The target was a lytic transglycosylase domain-containing protein from Burkholderiales.

Target sequence: MIPAEFFALAQQCAPNVHPVTMAAVVHVESGLNPFAIGVVGGRLERQPRNFYEALATIRELVRTGWNFSVGVAQVNRYQLEKRGVSYENALDACTSLRVGGVILGECYDRAFAKSGDAQAALQQSFSCYYSGNFSRGFAADVPGGSSYVQRVLSSANRINRAAAIPLARTQNTQSSQEAQP

Starting binder: MKKEGIFIGDDDDVYYIEIDDNGRIVYKKDPELSKEAKKELKEAGISLKDYKAVYEFLVKKYNK

Co-folded model of the target and the binder:
Amino acid sequence: MIPAEFFALAQQCAPNVHPVTMAAVVHVESGLNPFAIGVVGGRLERQPRNFYEALATIRELVRTGWNFSVGVAQVNRYQLEKRGVSYENALDACTSLRVGGVILGECYDRAFAKSGDAQAALQQSFSCYYSGNFSRGFAADVPGGSSYVQRVLSSANRINRAAAIPLARTQNTQSSQEAQP
Amino acid sequence: MKKEGIFIGDDDDVYYIEIDDNGRIVYKKDPELSKEAKKELKEAGISLKDYKAVYEFLVKKYNK
Repeated sequence: MIPAEFFALAQQCAPNVHPVTMAAVVHVESGLNPFAIGVVGGRLERQPRNFYEALATIRELVRTGWNFSVGVAQVNRYQLEKRGVSYENALDACTSLRVGGVILGECYDRAFAKSGDAQAALQQSFSCYYSGNFSRGFAADVPGGSSYVQRVLSSANRINRAAAIPLARTQNTQSSQEAQP
Repeated sequence: MKKEGIFIGDDDDVYYIEIDDNGRIVYKKDPELSKEAKKELKEAGISLKDYKAVYEFLVKKYNK
């Protein structure tokens, strides 16, 4: 369940991404947990429950050389470093949404520039957000499992309740001036 | 006593972090460390729910 205040926060902090789209991505990425940490090639025994648990965990992952993603939008550590965003700030929900929104928008713009197809570009932007490329997010993570893109689309459909149609006809994430989908 | 990745949890216990060679991250307790840390926090007048103050104290005192 997505709290109503989250949609307002997403509109405020990531205005370039439709709030339903951002809610779907964030739900898949962290379950809306601003203290979430995803470790590449490893695993936490449990997720941090507060800011300082998360910060302590991040510092240890950095000290020991692990790759990880942080916060409600699960922004990768190297994207945070590239953009000059501290790990402490990445645990802030608004900051995580802002940076995640910028990355998703960059992914969308690159995908759209190649195909000119808004629906395809949106789905490719999810793959790009997940993996840095336009194809890997369409592959199942494990044999017989779902792909990242499938999980985002399923989450978006459930959030909309009425959206049985693929997101092909929704406006891209830059156009949110009217009634929500 | 010194530990890596020290913090206080929601249960008001002091934890430290171990990461093994397979990338498993585990939150552990040391009963003597937790007992000593809570005593010192109380003596310093720091509430266990003041997470920032507790974190700063624990890192300064007990973190490697």

All structures and binding outcomes here came from prediction, and none was measured.

The first candidate combined D10E and Y27F. The binder's loop residue Asp10 had touched the target's Arg49 and hydrogen-bonded to Asn50. Tyr27, on the binder's third strand, had rested against target Glu45 and Arg46 and hydrogen-bonded to Thr57. The variant came back with a loss in predicted affinity. Glu10 kept only the Asn50 bond, and Phe27, lacking a hydroxyl, lost the one to Thr57. Either mutation could have been responsible.

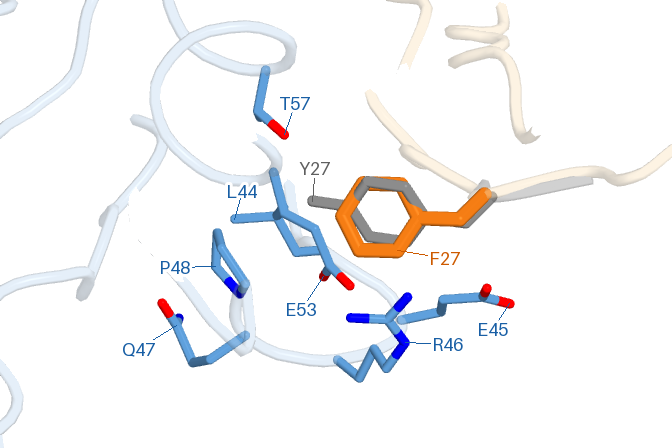
Y27F near target Glu45, Arg46 and Thr57, with the old side chain gray, the new one orange and target residues blue. These views use one predicted model apiece and draw its polar contacts as dashes; the text counts only contacts that most of the models share.

Y27F appeared again with I8M and N22L, at binder positions that had only grazed the target, Ile8 near Asn50 and Glu53, Asn22 near Gly41. The trio seemed to diminish predicted affinity sharply. No reliable bound arrangement emerged, so there were no contacts to explain why.

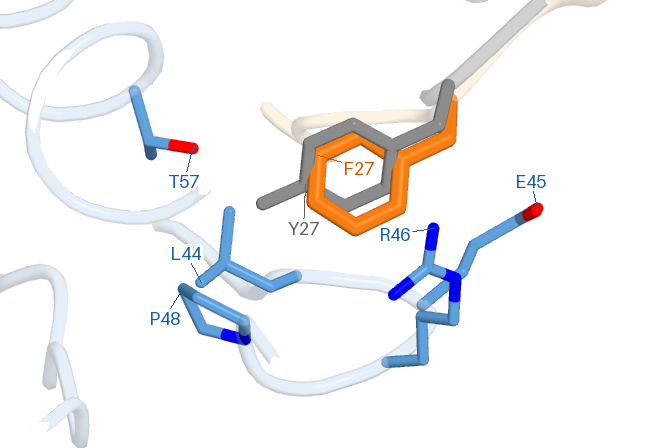
Y27F beside target Leu44, Arg46 and Thr57.

Next came E4H and V26S. The binder's loop residue Glu4 had formed a salt bridge with target Arg63 but sat near the negative Glu60, while Val26 leaned on target Glu45. The predicted call was enhanced binding. His4 lay against both Glu60 and Arg63, and Ser26 hydrogen-bonded to Glu45. Relief of charge repulsion may have helped, as may the new bond. Both mutations were carried forward.

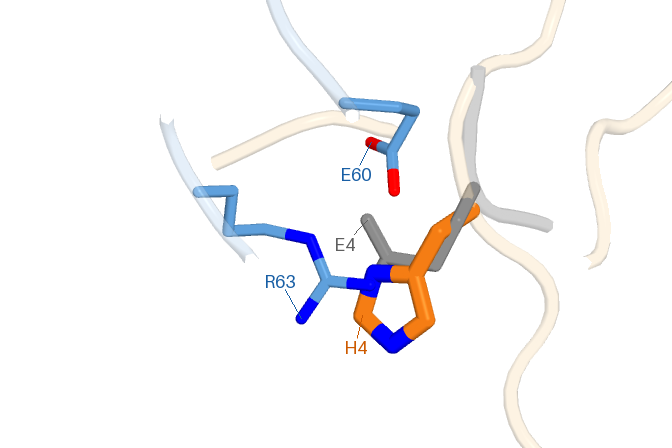
E4H beside target Glu60 and Arg63.

N22F, I25N and Y55D followed. The binder's Asn22 had been peripheral, but Ile25 nestled against target Val39, Leu44 and Leu61, and helix residue Tyr55 covered target Tyr52, Leu55 and Ala56. In the model, the set appeared to compromise binding severely. Phe22 stayed peripheral, Asn25 held only Leu44 of that cluster, and the backbone pairing with target Arg43 disappeared. Asp55 gained a salt bridge to target Arg59, probably poor compensation for the lost hydrophobic contact.

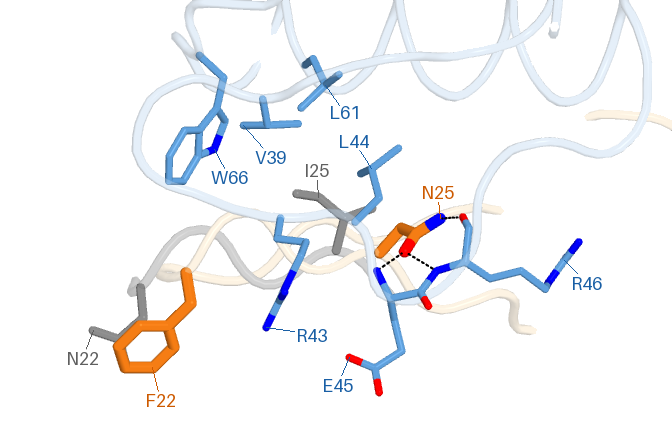
I25N and N22F near target Val39, Leu44, Leu61 and Trp66.

Another candidate carried I6V, F7Y and N63D. On the binder's first strand, Ile6 had made no lasting contact and Phe7 lay on target Glu53 and Ala56. Near the binder's end, Asn63 brushed target Arg59. The result was a gain in predicted affinity. Tyr7 kept the ring contacts and added a hydrogen bond to Glu53, Asp63 formed a salt bridge with Arg59, and Val6 remained uninvolved. Adding polar partners while preserving the ring plausibly helped, and all three joined the best design so far.

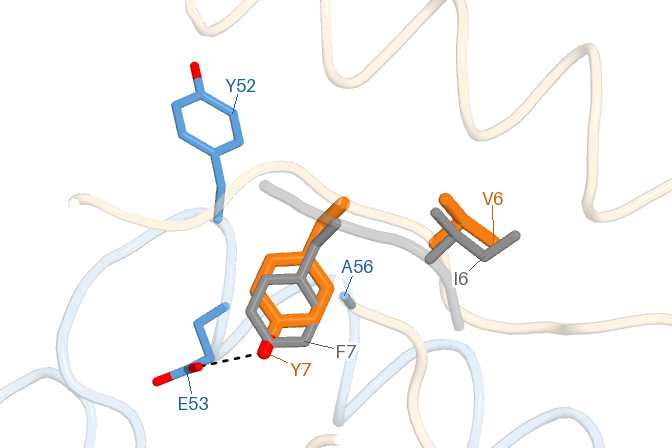
F7Y and I6V near target Tyr52, Glu53 and Ala56.

I19R was then tried with Y51L and K52W. Ile19, on the binder's second strand, had touched target Glu60, Leu61 and Trp66. In the binder's second helix, Tyr51 rested on target Tyr52 and Lys52 skimmed it. These mutations seemed to cut predicted affinity steeply. Arg19 bonded to Glu60 and Thr64 but abandoned Leu61 and Trp66. Leu51 stayed on Tyr52, and Trp52 spread across target Phe51, Tyr52 and Leu55. Putting a charge beside a hydrophobic patch was one likely cost.

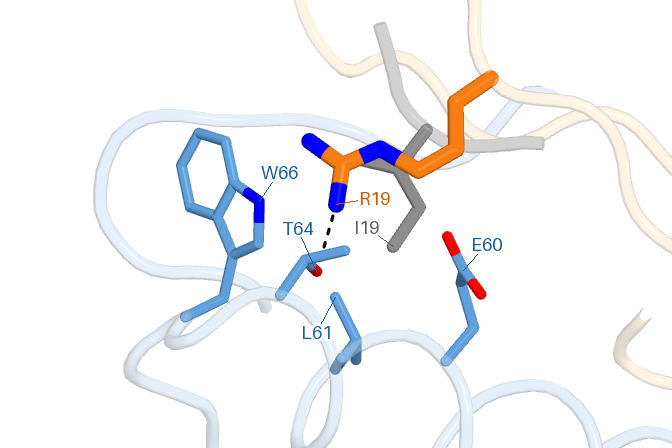
I19R among target Glu60, Leu61, Thr64 and Trp66.

G23L and Y27R both altered the binder's third strand. Gly23 had paired backbone to backbone with target Arg43. Tyr27 by now lay against target Glu45, Arg46 and Glu53 and hydrogen-bonded to the Arg46 backbone. The prediction was greatly reduced binding. Leu23 kept the pairing and reached target Trp66, while Arg27 formed a salt bridge with Glu53 but sat close to the positive Arg46. That repulsion may have hurt, as may losing glycine's backbone freedom.

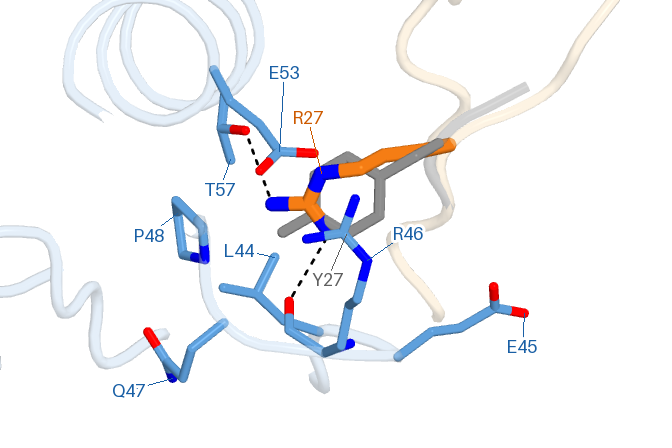
Y27R among target Arg46, Glu53 and Thr57.

Y27S and D63I replaced the same binder tyrosine and the aspartate paired with target Arg59. Computed binding appeared badly compromised. Ser27 scarcely reached target Arg46 and Glu53, and Ile63 found no stable partner. Losing both a broad ring and a salt bridge probably accounted for the drop.

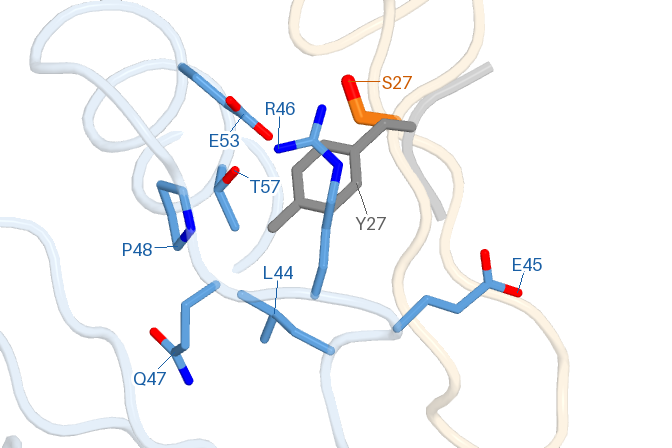
Y27S near target Glu45, Arg46 and Glu53.

The next candidate paired R24Y with Y51K. The binder's Arg24 had made only glancing contact with target Arg43, and Tyr51 sat on target Tyr52. Predicted affinity showed a gain. Tyr24 settled against target Arg43 and Glu45, while Lys51 still touched Tyr52. A neutral ring likely suited the spot better than one arginine beside another, although neither mutation was tested alone. Both were kept.

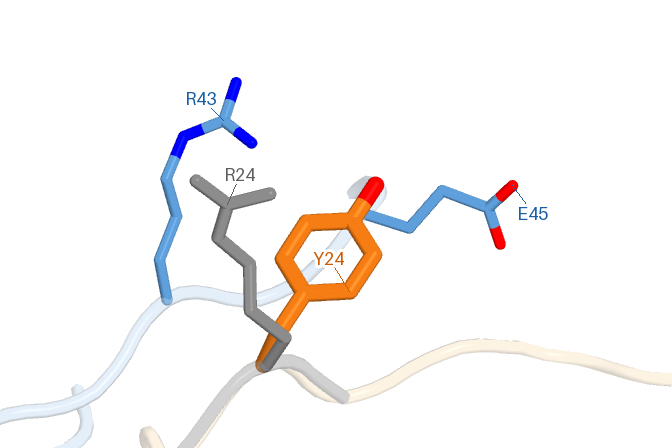
R24Y beside target Arg43 and Glu45.

Y7H and G23R changed the binder's ring on target Glu53 and Ala56 and the glycine paired with target Arg43. Together they seemed to diminish predicted affinity drastically. The model could not place this binder with confidence, leaving the cause open.

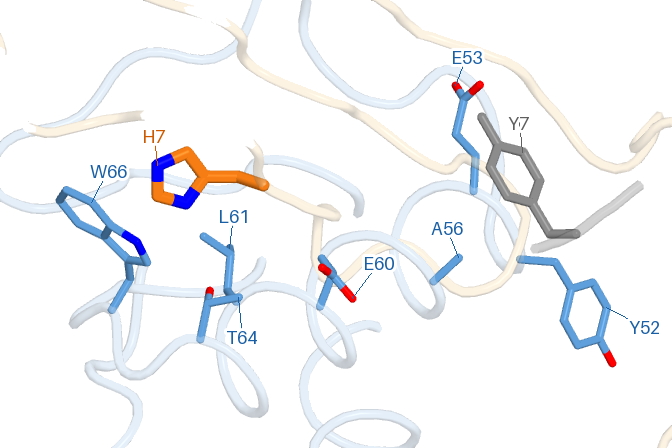
Y7H near target Glu53 and Ala56, with the variant laid onto the earlier design's pose.

Y27L and Y55L swapped two binder tyrosines for leucine. Tyr27 had spanned target Glu45, Arg46 and Glu53, and Tyr55 had covered target Tyr52, Leu55, Ala56 and Arg59. The predicted call was much weaker binding. Both leucines touched less and lost the tyrosines' hydrogen bonds, and the binder's Asp63 let go of Arg59. Hydrophobicity alone apparently could not stand in for a long, flat side chain with a polar tip.

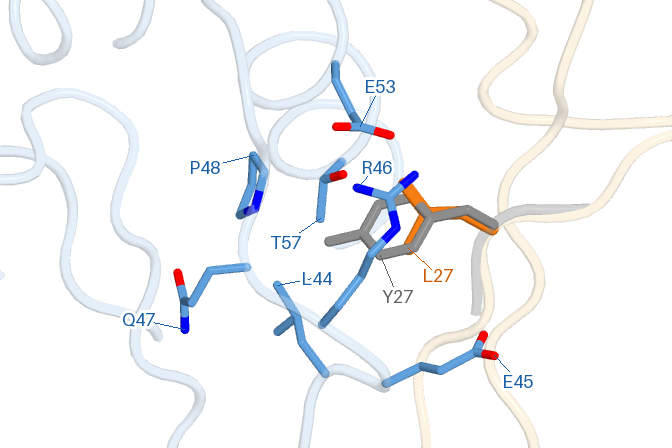
Y27L near target Glu45, Arg46 and Glu53.

H4R and S26V revisited the binder's His4, then hydrogen-bonded to target Arg63, and Ser26, which rested on target Glu45. In the prediction, the pair appeared roughly neutral. Arg4 lay against Arg63 despite their shared charge, and Val26 hardly met Glu45. Both positions seemed tolerant, which hinted that the earlier gain owed more to removing Glu4 than to adding serine. The best design so far was unchanged.

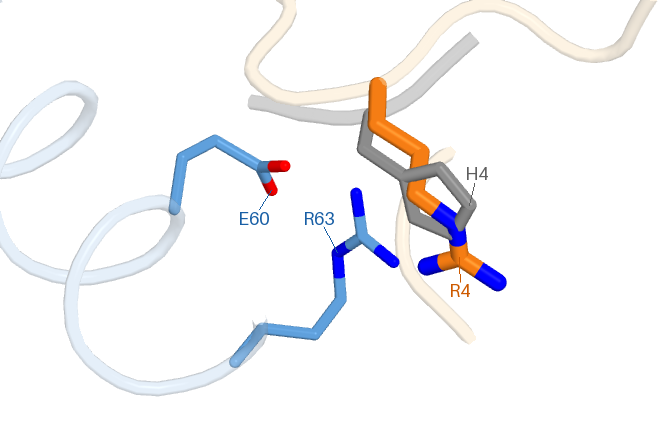
H4R beside target Glu60 and Arg63.

G5L, Y7K and Y24F came next. The binder's Gly5 had hovered near target Ala56 and Glu60, Tyr7 had engaged Glu53 and Ala56, and Tyr24 had covered Arg43 and Glu45. The variant took a large loss in predicted affinity. Phe24 preserved its contacts, Leu5 made no lasting ones, and Lys7 touched Glu53 without a salt bridge and left Ala56. The missing ring at position 7 was a likely culprit, though the lost glycine could also have mattered.

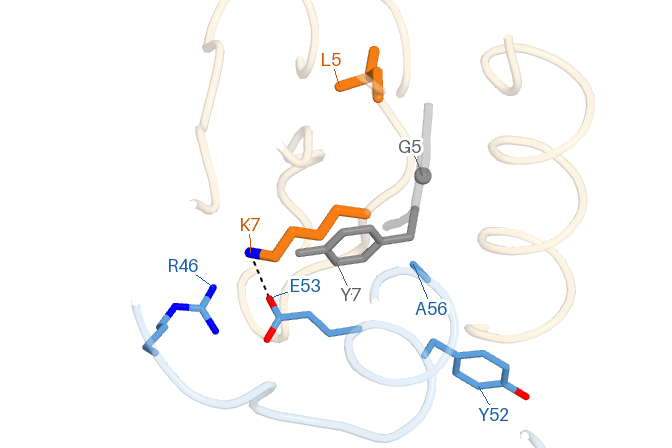
Y7K and G5L near target Tyr52, Glu53 and Ala56.

Y24F was then paired with Y27I, changing the binder tyrosines on target Arg43 and Glu45 and on Glu45, Arg46 and Glu53. This seemed to lower predicted affinity. Phe24 again held its contacts, whereas Ile27 packed only against Arg46 and no longer bonded to that residue's backbone. Suspicion therefore fell mainly on position 27.

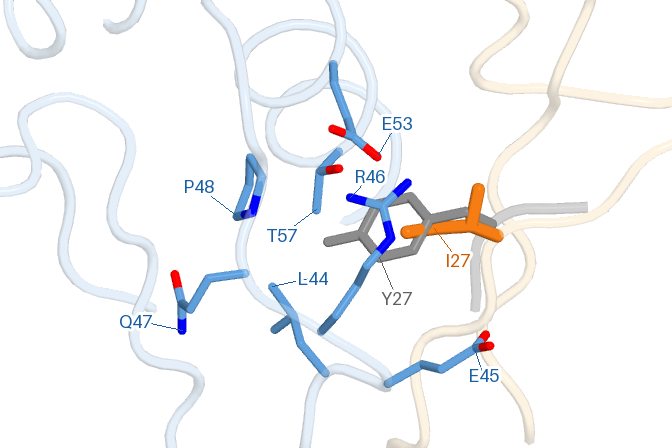
Y27I near target Glu45, Arg46 and Glu53.

Y7V and I19S shrank the binder side chains lying on target Glu53 and Ala56 and on Glu60, Leu61 and Trp66. The model called for reduced binding. Val7 lost Ala56 and the hydrogen bond to Glu53. Ser19 bonded to Glu60 but, like arginine before it, left Leu61 and Trp66, again suggesting that a polar bond was a poor trade there.

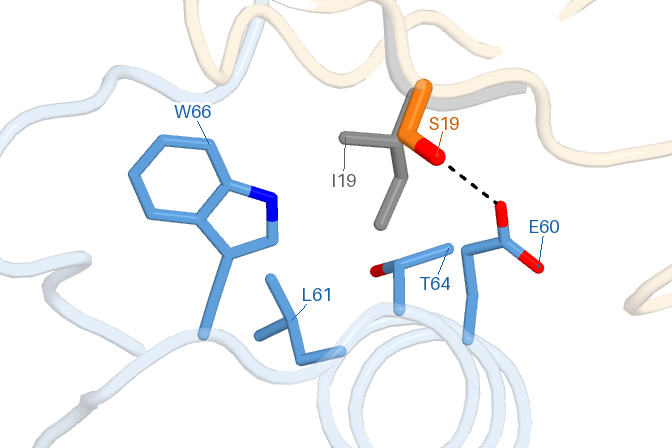
I19S near target Glu60, Leu61 and Trp66.

Another candidate combined I17F, Y27L and D63G. Ile17, on the binder's second strand, had fitted against target Ala56, Thr57 and Glu60, with Tyr27 on target Glu45, Arg46 and Glu53 and Asp63 paired with target Arg59. Predicted binding appeared heavily compromised. No dependable complex was modelled, so the blame could not be divided.

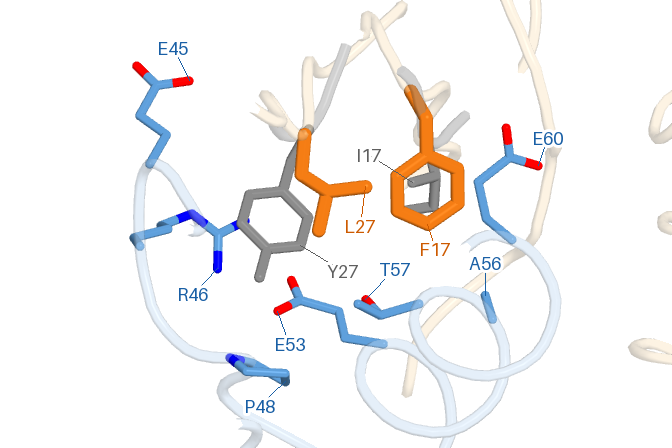
Y27L and I17F near target Arg46, Glu53, Ala56 and Thr57.

K52W and Y55L both sat in the binder's second helix, where Lys52 had skimmed target Tyr52 and Tyr55 had stretched from it to target Arg59. Predicted affinity suffered a large loss. Trp52 reached target Phe51, Tyr52, Leu55 and Glu88, but the binder's Leu55 touched only the target's Leu55, and binder Val59 and Asp63 both lost Arg59. The bulky tryptophan may have displaced the helix, or the tyrosine may have been anchoring it.

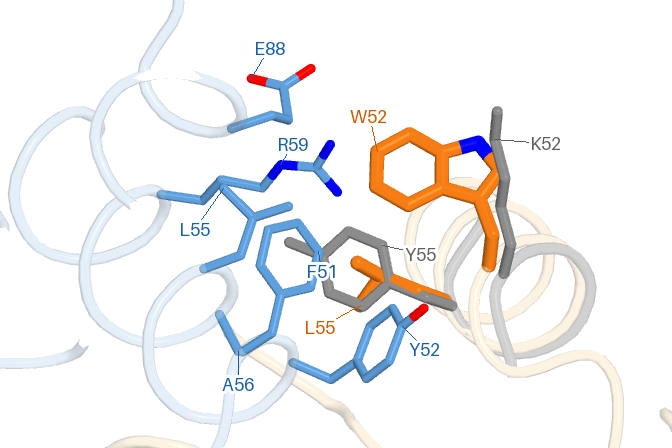
Y55L and K52W near target Phe51, Tyr52, Leu55 and Arg59.

I17L and I25M were conservative swaps of the binder isoleucines on target Ala56, Thr57 and Glu60 and on Val39, Leu44 and Leu61. They seemed to diminish predicted affinity. Leu17 lost Ala56, and Met25 extended to target Arg43 and Trp66, while binder Ile19 slipped off Glu60 and Leu61. Isoleucine's branched shape, which favors strands, may have mattered as much as its hydrophobicity.

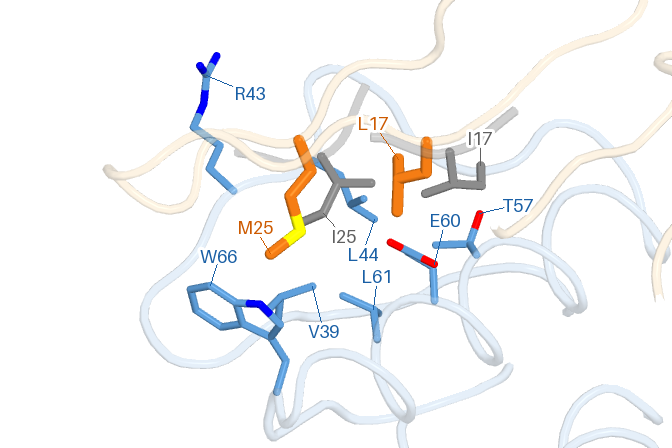
I25M and I17L near target Val39, Leu44, Thr57 and Leu61.

The best design overall carried E4H, I6V, F7Y, R24Y, V26S, Y51K and N63D. It had a confidently modelled interface and was predicted to bind far better than the start.

Final binder: MKKHGVYIGDDDDVYYIEIDDNGYISYKKDPELSKEAKKELKEAGISLKDKKAVYEFLVKKYDK

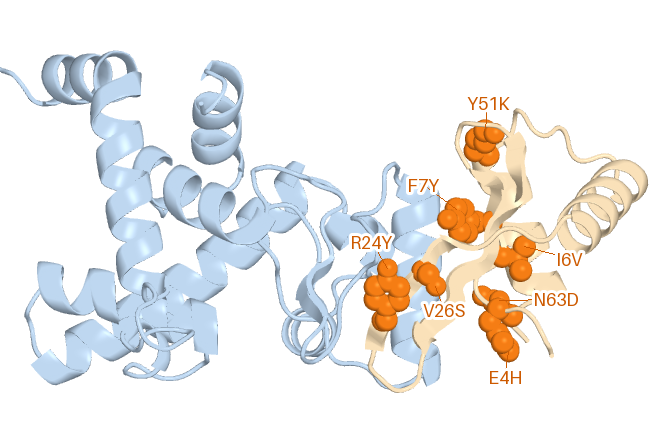
The final complex, with the target pale blue, the binder pale orange and side chains that differ from the start as orange spheres.

Mutations always came in groups, so preferences at single positions remained inferences. The predictions favored a binder strand pairing with the backbone of target Arg43 and Glu45, with glycine at binder position 23. They favored isoleucines at 17, 19 and 25, covering target Ala56 and Thr57 and the hydrophobic patch of Val39, Leu44, Leu61 and Trp66.

Around that core, they favored tyrosines at binder position 7 for target Glu53 and Ala56, at 27 for Glu45, Arg46 and Glu53, and at 55 for the stretch from Tyr52 to Arg59. A ring at binder position 24 suited target Arg43, and aspartate at 63 suited Arg59. Positions 4 and 26 looked more forgiving, though an acid at 4 was probably best avoided. The predictions disfavored polar side chains at 19 and 25, replacements for the tyrosines at 7, 27 and 55, and tryptophan at 52, even when these brought new contacts.